The target is a SiaC family regulatory phosphoprotein domain-containing protein from Cytophagales, possibly just one domain of it. The binder is a nanobody, and both chains are numbered sequentially. All structures and binding outcomes here are predictions, with no measurements behind them.

Target sequence: MKSLEIEESYYSPRISFDVRHNEFVISGESYLEHAYEFYKPVINWLEQYLKNNKNPLTIQFQLTYFNTPSSGMIFTILKMLEEYQQAQHIPIKIAWFVSPNNEELLAEGEMFKEDFPTLPFEFKIPTMVA

Starting nanobody: QVQLVESGGGLVQAGDSLRLSCAASGLTFSKYDMGWFRQAPGREREFVASIDWGGTTYYGTDSVKGRFAISRDNAKNTMYLQMNSLKPEDTAVYYCAAKRFLGVGGSERYWGQGTQVTVSS

Predicted starting complex, target first:
Amino acid sequence: MKSLEIEESYYSPRISFDVRHNEFVISGESYLEHAYEFYKPVINWLEQYLKNNKNPLTIQFQLTYFNTPSSGMIFTILKMLEEYQQAQHIPIKIAWFVSPNNEELLAEGEMFKEDFPTLPFEFKIPTMVA
Amino acid sequence: QVQLVESGGGLVQAGDSLRLSCAASGLTFSKYDMGWFRQAPGREREFVASIDWGGTTYYGTDSVKGRFAISRDNAKNTMYLQMNSLKPEDTAVYYCAAKRFLGVGGSERYWGQGTQVTVSS
């Protein structure tokens, strides 16, 4: 299956789902008013990938901001991953990147962790990239 | 130090026009994508419009498209938002923002302090 690459824009995040290196990253900022239209192909790609995947999977959320419509799409992604892990018994991990100073983003990650108690969340501090 | 200073906000009546300006300093303006966000009380900050370093423009919602026009003048380090046919729903603080992509997984974004636009019916 081909990797999924969507370039970051002024108001939308970067998607980099690299099948060859087993790296799955969502990064940047998500100010999407019509979040479903942006995330639909991302969700469809993941759904198709998961049908035949036998490997442990880590999804890295390196978002620095996301609005409420985007939060709904993140919830949908996490729900799909939880259901896959339970059905296929393949380990899934969520890496949530957040600066300790970003109280709002940290709170959002903790809320998702509470909503998905069977998905391991690992909170990580981002490396500053110039 | 990077500074973005908005101007041109104010109180107007529905149907009026306003032109917002964003003066930038402390950055190489021509290397940045420039844009406007707005935030009304009790609402999330939303994308209004942007213009990339090559001059291509983007607009957030259909309600803004056709009424607002973004432009930039690299010689003056200034970006503009022309707002026509203003509606009470356009009432918000308007923020100038600059963004530059630094490679895989990285970008810079700077924010102005905001300018109030109030549209009365």

The nanobody sits on a site made mostly of loops. Target Tyr10 lies against binder Asp33, Phe37, Phe47, Ser50 and Lys99, and hydrogen-bonds to Arg109 and the backbones of Gly35 and Ala97. From CDR3, Lys99 forms salt bridges with target Glu8 and Glu29, and Arg109 also pairs with Glu29. In the framework, Phe37 and Trp111 meet target Tyr31, while Glu44 hydrogen-bonds to target Thr68.

Each mutant is compared with the parent sequence, meaning the best design so far. Changes are always in the binder.

## Mutant 1

According to the prediction, Gly35Leu/Ala98Leu/Arg109Tyr makes the binder much worse at holding the target. The mutant cannot be placed reliably, so only the old contacts offer clues. Gly35 and Ala98 are small residues beside target Tyr10, where leucines may not fit. Arg109 hydrogen-bonds to Tyr10 and pairs with target Glu29, a salt bridge that neutral tyrosine cannot make.

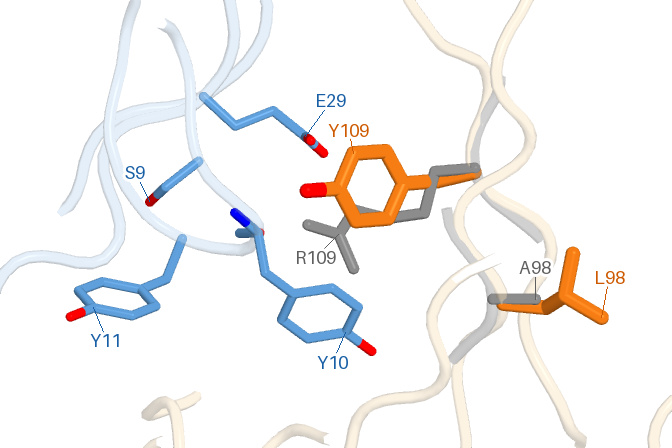
Arg109Tyr and Ala98Leu laid onto the parent's pose near target Tyr10 and Glu29, with old side chains gray, new ones orange and target residues blue. Dashes in these pictures mark polar contacts in a single prediction; the discussion ignores those that don't recur across predictions.

## Mutant 2

Computed for Leu102Ile/Arg109Met: far weaker binding to the target, with no dependable pose. Leu102 rests against target Ala130, and isoleucine keeps its hydrophobic character. Methionine has much of arginine's reach but lacks its charge and hydrogen-bond donors, so position 109 is the likelier cause.

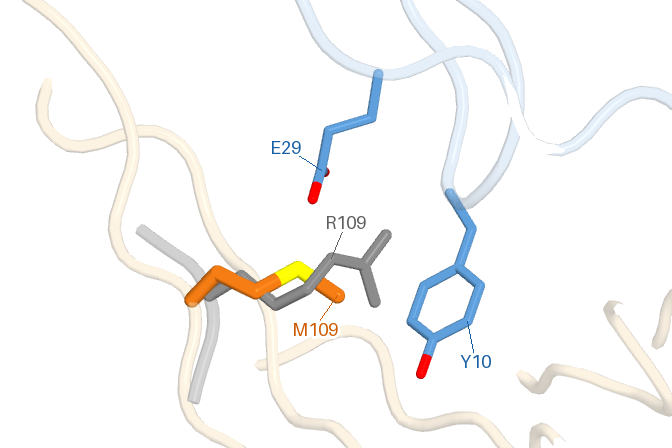
Arg109Met laid onto the parent's pose, with target Tyr10 and Glu29.

## Mutant 3

In the model, Ser50Val/Ala97Tyr/Arg109Met seems to diminish affinity sharply. Its placement is uncertain. All three original residues touch target Tyr10: Ser50 from CDR2, Ala97 through its backbone, and Arg109 by hydrogen bonds. Valine and tyrosine may crowd the ring just as methionine removes a polar partner.

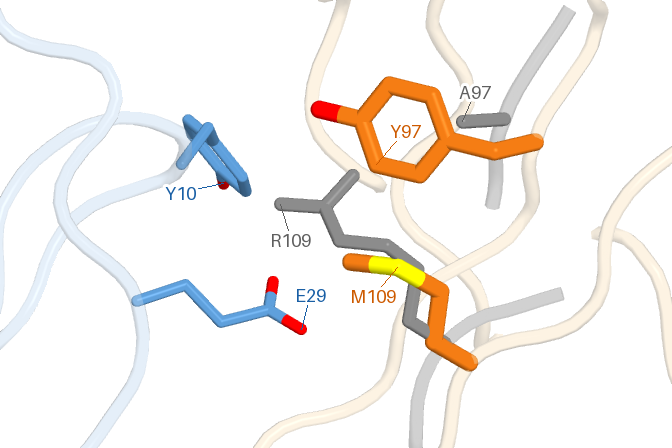
Arg109Met and Ala97Tyr, with target Tyr10 and Glu29.

## Mutant 4

With Phe101Val/Val104Pro/Ser107Leu, the predicted hold of the binder on the target loosens greatly. Phe101 lies across target Glu8 and Ser9, whereas the smaller valine keeps only Glu8. Pro104 skims target Arg14 as valine did, and position 107 trades a faint contact with target Glu8 for one with Glu29. Arg109 also stops packing against Glu29. Reduced coverage could contribute, as could a CDR3 reshaped by proline.

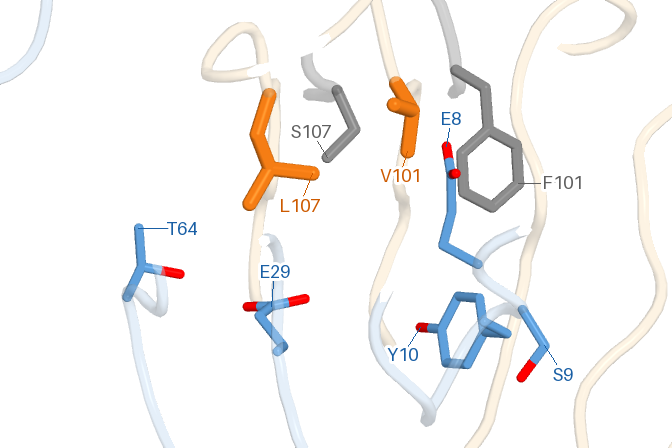
Phe101Val and Ser107Leu, with target Glu8, Ser9, Tyr10 and Glu29.

## Mutant 5

According to the prediction, Tyr58Pro/Ala97Ser/Leu102Tyr leaves the binder far less able to hold the target. No trustworthy complex emerges. Tyr58 only grazes target Tyr11, but proline may distort the strand at the end of CDR2. Serine adds a hydroxyl where Ala97's backbone bonds to target Tyr10, and tyrosine is bulkier than the leucine beside target Ala130. Their effects cannot be separated.

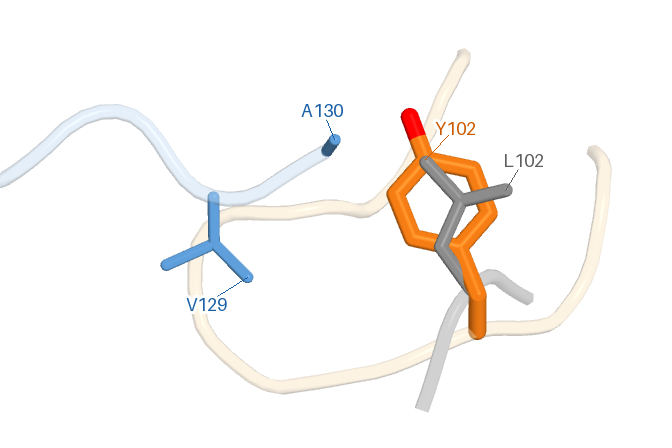
Leu102Tyr laid onto the parent's pose, with target Val129 and Ala130.

## Mutant 6

Computed for Ala98Lys/Leu102Lys: much weaker binding, and an unresolved position on the target. Ala98 sits at the edge of target Tyr10, and Leu102 touches target Ala130. Although the site carries several glutamates, these lysines bring no benefit. Long, charged side chains may be poor substitutes for nonpolar ones here.

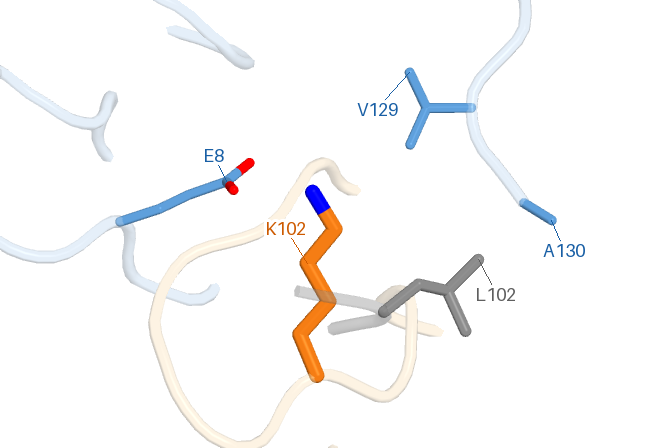
Leu102Lys laid onto the parent's pose, with target Glu8, Val129 and Ala130.

## Mutant 7

Ser50Gln/Arg109Met seems to cut predicted affinity severely. The model finds no convincing arrangement. Glutamine needs more room than the serine against target Tyr10, and methionine again gives up Arg109's bonds to target Tyr10 and Glu29. Either change could be enough.

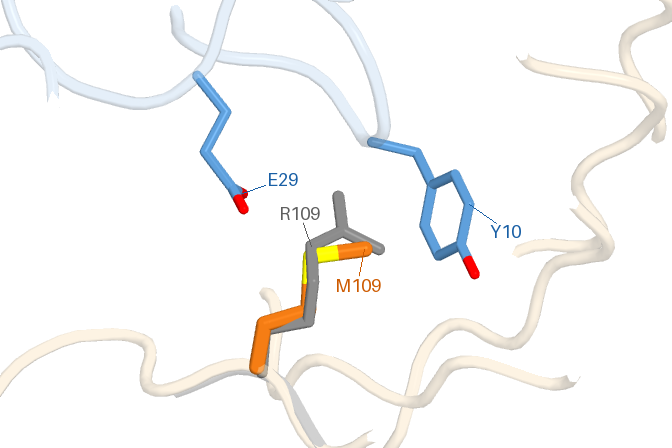
Arg109Met laid onto the parent's pose, beside target Tyr10 and Glu29.

## Mutant 8

With Tyr58Leu/Lys99Ile/Leu102Ile, the modelled hold loosens drastically and the pose becomes unreliable. Positions 58 and 102 have only peripheral contacts, with target Tyr11 and Ala130. Lys99 does much more: it lies along target Tyr10, hydrogen-bonds to the Ser9 backbone and pairs with Glu8 and Glu29. Short, uncharged isoleucine cannot supply those polar interactions, making it the main suspect.

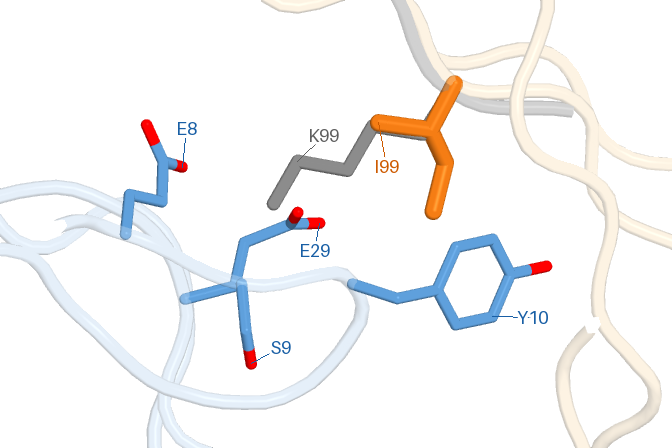
Lys99Ile laid onto the parent's pose, with target Glu8, Ser9, Tyr10 and Glu29.

## Mutant 9

According to the prediction, Ser50Lys makes the binder far worse at holding the target. This change alone is enough to leave the complex without a reliable pose. Ser50 sits directly against target Tyr10, probably with little room to spare. That reading also fits the mutants carrying valine or glutamine here, both larger than serine.

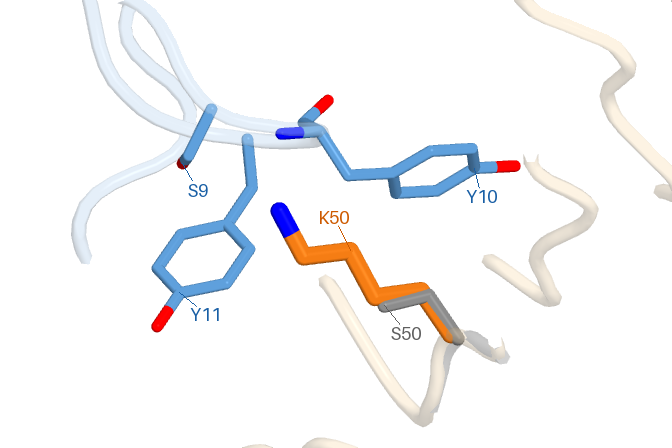
Ser50Lys laid onto the parent's pose, with target Ser9, Tyr10 and Tyr11.

## Mutant 10

Computed for Gly106Ile: tighter binding to the target. Gly106, in CDR3, only brushes target Glu8 and Val129. Isoleucine settles against Val129, and the gain plausibly comes from adding hydrophobic contact outside the crowded Tyr10 pocket. This mutant becomes the parent sequence.

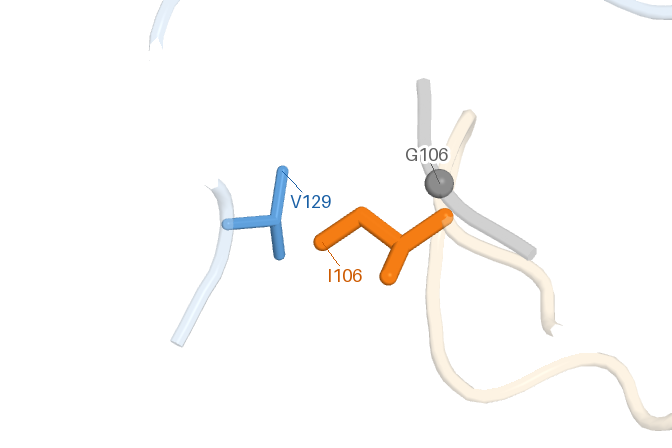
Gly106Ile, with target Val129.

## Mutant 11

Ile106Met seems to leave predicted affinity essentially intact. Methionine rests against target Val129 as isoleucine does, suggesting that nonpolar bulk matters more here than exact shape. The parent sequence keeps Ile106.

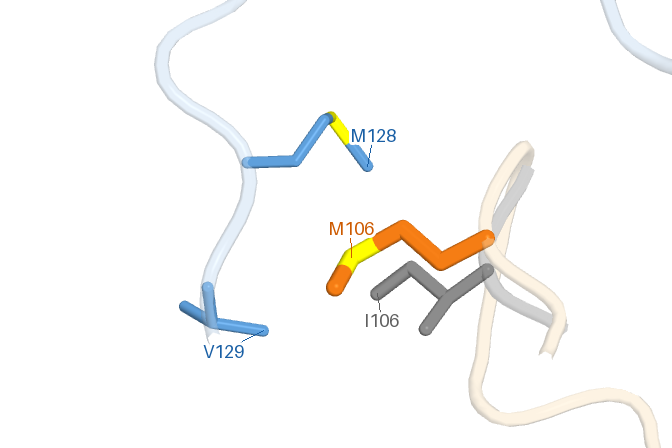
Ile106Met, with target Met128 and Val129.

## Mutant 12

With Lys31Ser/Trp53Thr/Arg100Leu, the computed hold on the target tightens. These positions, in CDR1, CDR2 and CDR3 respectively, make no lasting contact with the target before or after. Elsewhere, Arg109 now packs against target Tyr10. The loops may settle differently, but the contacts do not show which change matters or why. All three enter the parent sequence.

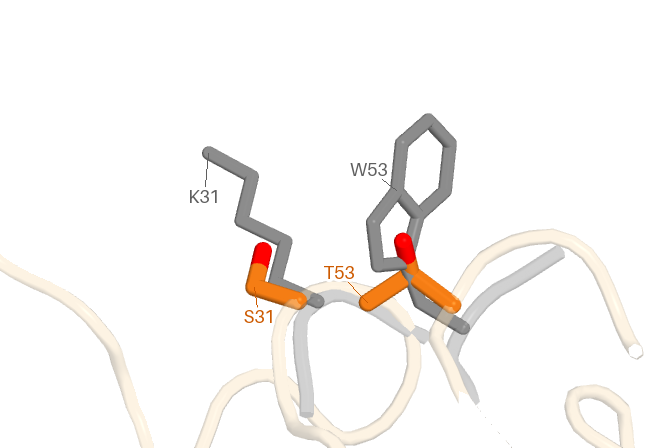
Lys31Ser and Trp53Thr, with no target residue near enough to be drawn.

## Mutant 13

According to the prediction, Tyr58Asp/Val104Leu makes the binder better at holding the target. Where Tyr58 hardly reaches target Tyr11, aspartate forms a hydrogen bond with it. Leu104 turns valine's glancing contact with target Arg14 into proper packing, and its backbone bonds to target Ser27. The backbone of neighbouring Gly105 gains a bond to target Glu8.

There are costs: Thr61 no longer packs against target Glu33, nor Arg109 against Glu29, and Ser107 loses a hydrogen bond to Glu8. The new contacts apparently outweigh these, though neither change can be credited alone. Both are carried forward into the parent sequence.

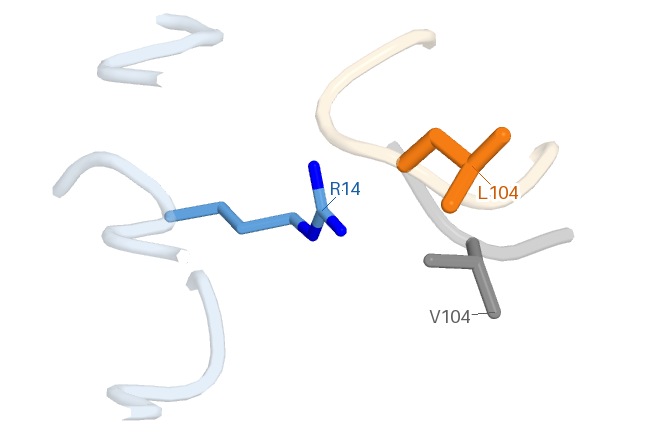
Val104Leu, with target Arg14.

## Mutant 14

Computed for Leu104Met/Arg109Leu: far weaker binding to the target. Met104 preserves leucine's contacts with target Arg14 and Ser27. Leu109, however, loses arginine's interactions with target Tyr10 and its salt bridge to Glu29, which it now only grazes. Trp111 comes away from target Tyr31, Lys99 shifts its hydrogen bond from the Ser9 backbone to that of Tyr10, and Asp58 gains packing against target Tyr11. The losses point to position 109, consistent with every earlier mutant lacking this arginine.

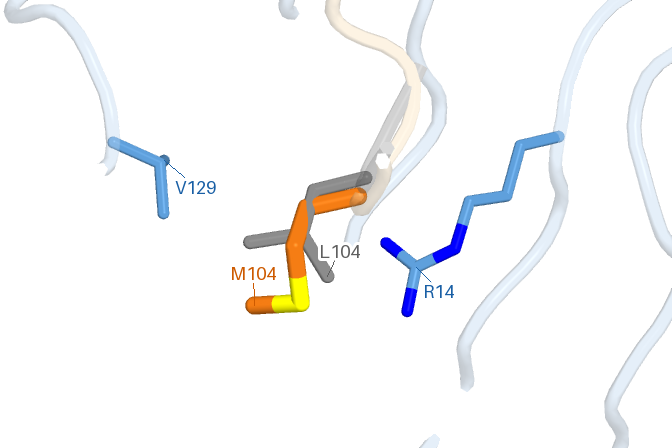
Leu104Met, with target Arg14 and Val129.

## Mutant 15

In the model, Gly105Met seems to diminish affinity greatly. Gly105's backbone bond to target Glu8 disappears, as does Leu104's to target Ser27, and methionine offers only faint contacts with target Arg14, Val25 and Gln62. Gains elsewhere do not compensate: Asp58 packs against target Tyr11, Thr61 returns to Glu33, and Lys99 regains its salt bridge with Glu8. Glycine probably permits a close approach or backbone shape that a side chain prevents.

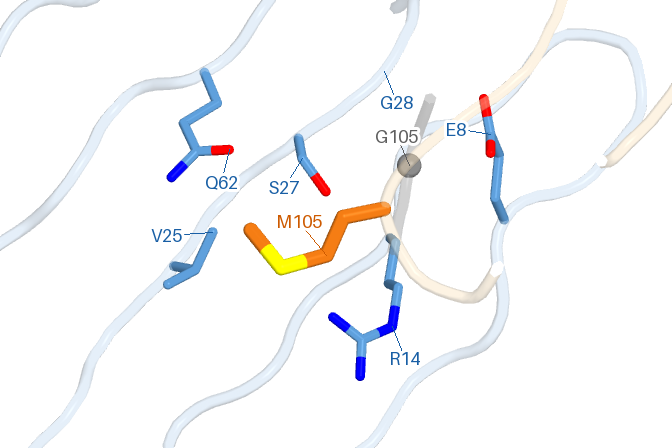
Gly105Met, with target Glu8, Arg14, Val25, Ser27 and Gln62.

## Mutant 16

With Asp58Glu/Gly105Ala, the predicted hold loosens a great deal. Glu58 keeps the hydrogen bond to target Tyr11 and adds packing against it. Ala105 just skims target Arg14, and the backbone bonds to target Glu8 and Ser27 vanish, as they did with methionine. The repeated loss suggests that even a methyl group is too much at position 105.

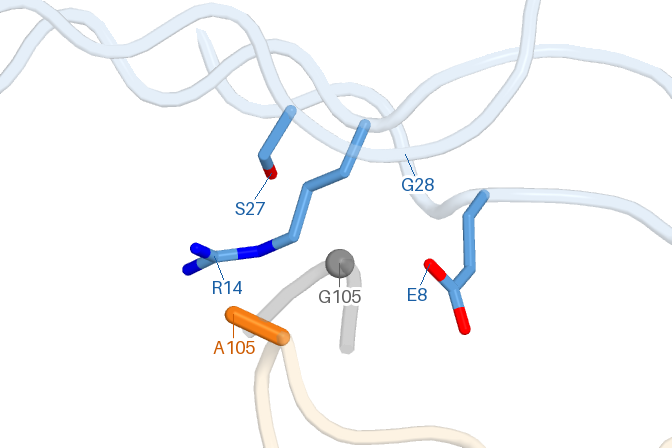
Gly105Ala, with target Glu8, Arg14, Ser27 and Gly28.

## Mutant 17

According to the prediction, Lys99Arg/Gly105Tyr/Ile106Ser makes the binder much worse at holding the target. Its pose cannot be established. Arginine keeps Lys99's charge, but its broader tip may fit poorly among target Ser9, Tyr10 and Glu29. Ile106 has only a light contact with target Glu8 in this parent, so serine's effect is hard to judge. Tyrosine replaces the glycine bonded to Glu8, which alone could explain the result.

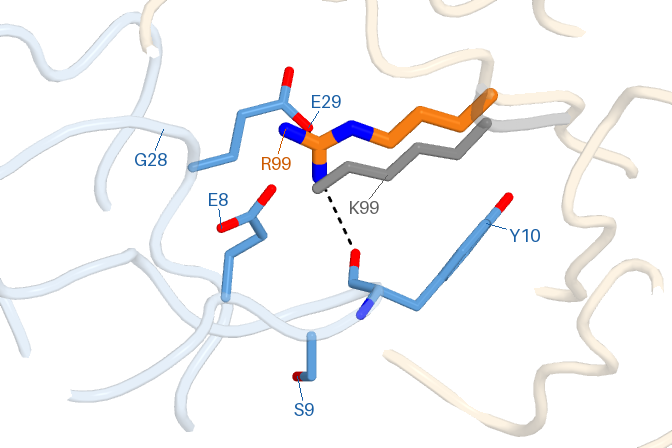
Lys99Arg laid onto the parent's pose, with target Glu8, Ser9, Tyr10 and Glu29.

## The final design

The best design is mutant 13, which differs from the start by Lys31Ser/Trp53Thr/Tyr58Asp/Arg100Leu/Val104Leu/Gly106Ile. It is predicted to bind far better than the starting nanobody, and its interface is modelled with confidence.

Final sequence: QVQLVESGGGLVQAGDSLRLSCAASGLTFSSYDMGWFRQAPGREREFVASIDTGGTTDYGTDSVKGRFAISRDNAKNTMYLQMNSLKPEDTAVYYCAAKLFLGLGISERYWGQGTQVTVSS

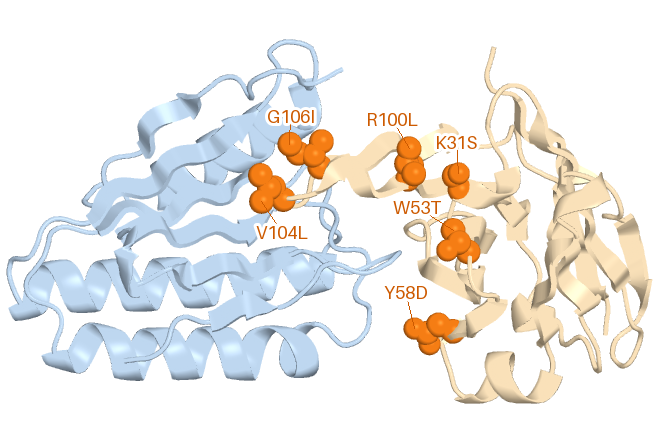
The whole final complex, with the target pale blue, the binder pale orange and the side chains that differ from the start as orange spheres.

## What this target wants

The predictions favor preserving the pocket around target Tyr10. Binder Asp33, Phe37 and Phe47 line it alongside small residues at 35, 50 and 97, with Ala98 at its edge. Lys99 and Arg109 suit the site by combining contact with the ring, hydrogen bonds and positive charge for target Glu29. Every mutant replacing either fares much worse in the model, though always with other changes present. Phe101 covers target Glu8 and Ser9, while the untested framework residues Glu44 and Trp111 meet target Thr68 and Tyr31.

The predicted gains come from outside that pocket. They favor a hydrogen-bond acceptor at 58 for target Tyr11 together with leucine at 104 against target Arg14, and isoleucine or methionine at 106, although the Val129 contact is no longer prominent in the final design. Ser31, Thr53 and Leu100 help as a group without touching the target. Position 105 is best left as glycine, which appears to let the CDR3 backbone bond to target Glu8 and Ser27.

The predictions argue against added bulk around target Tyr10, especially at binder position 50, against uncharged replacements for Lys99 or Arg109, and against any side chain at 105.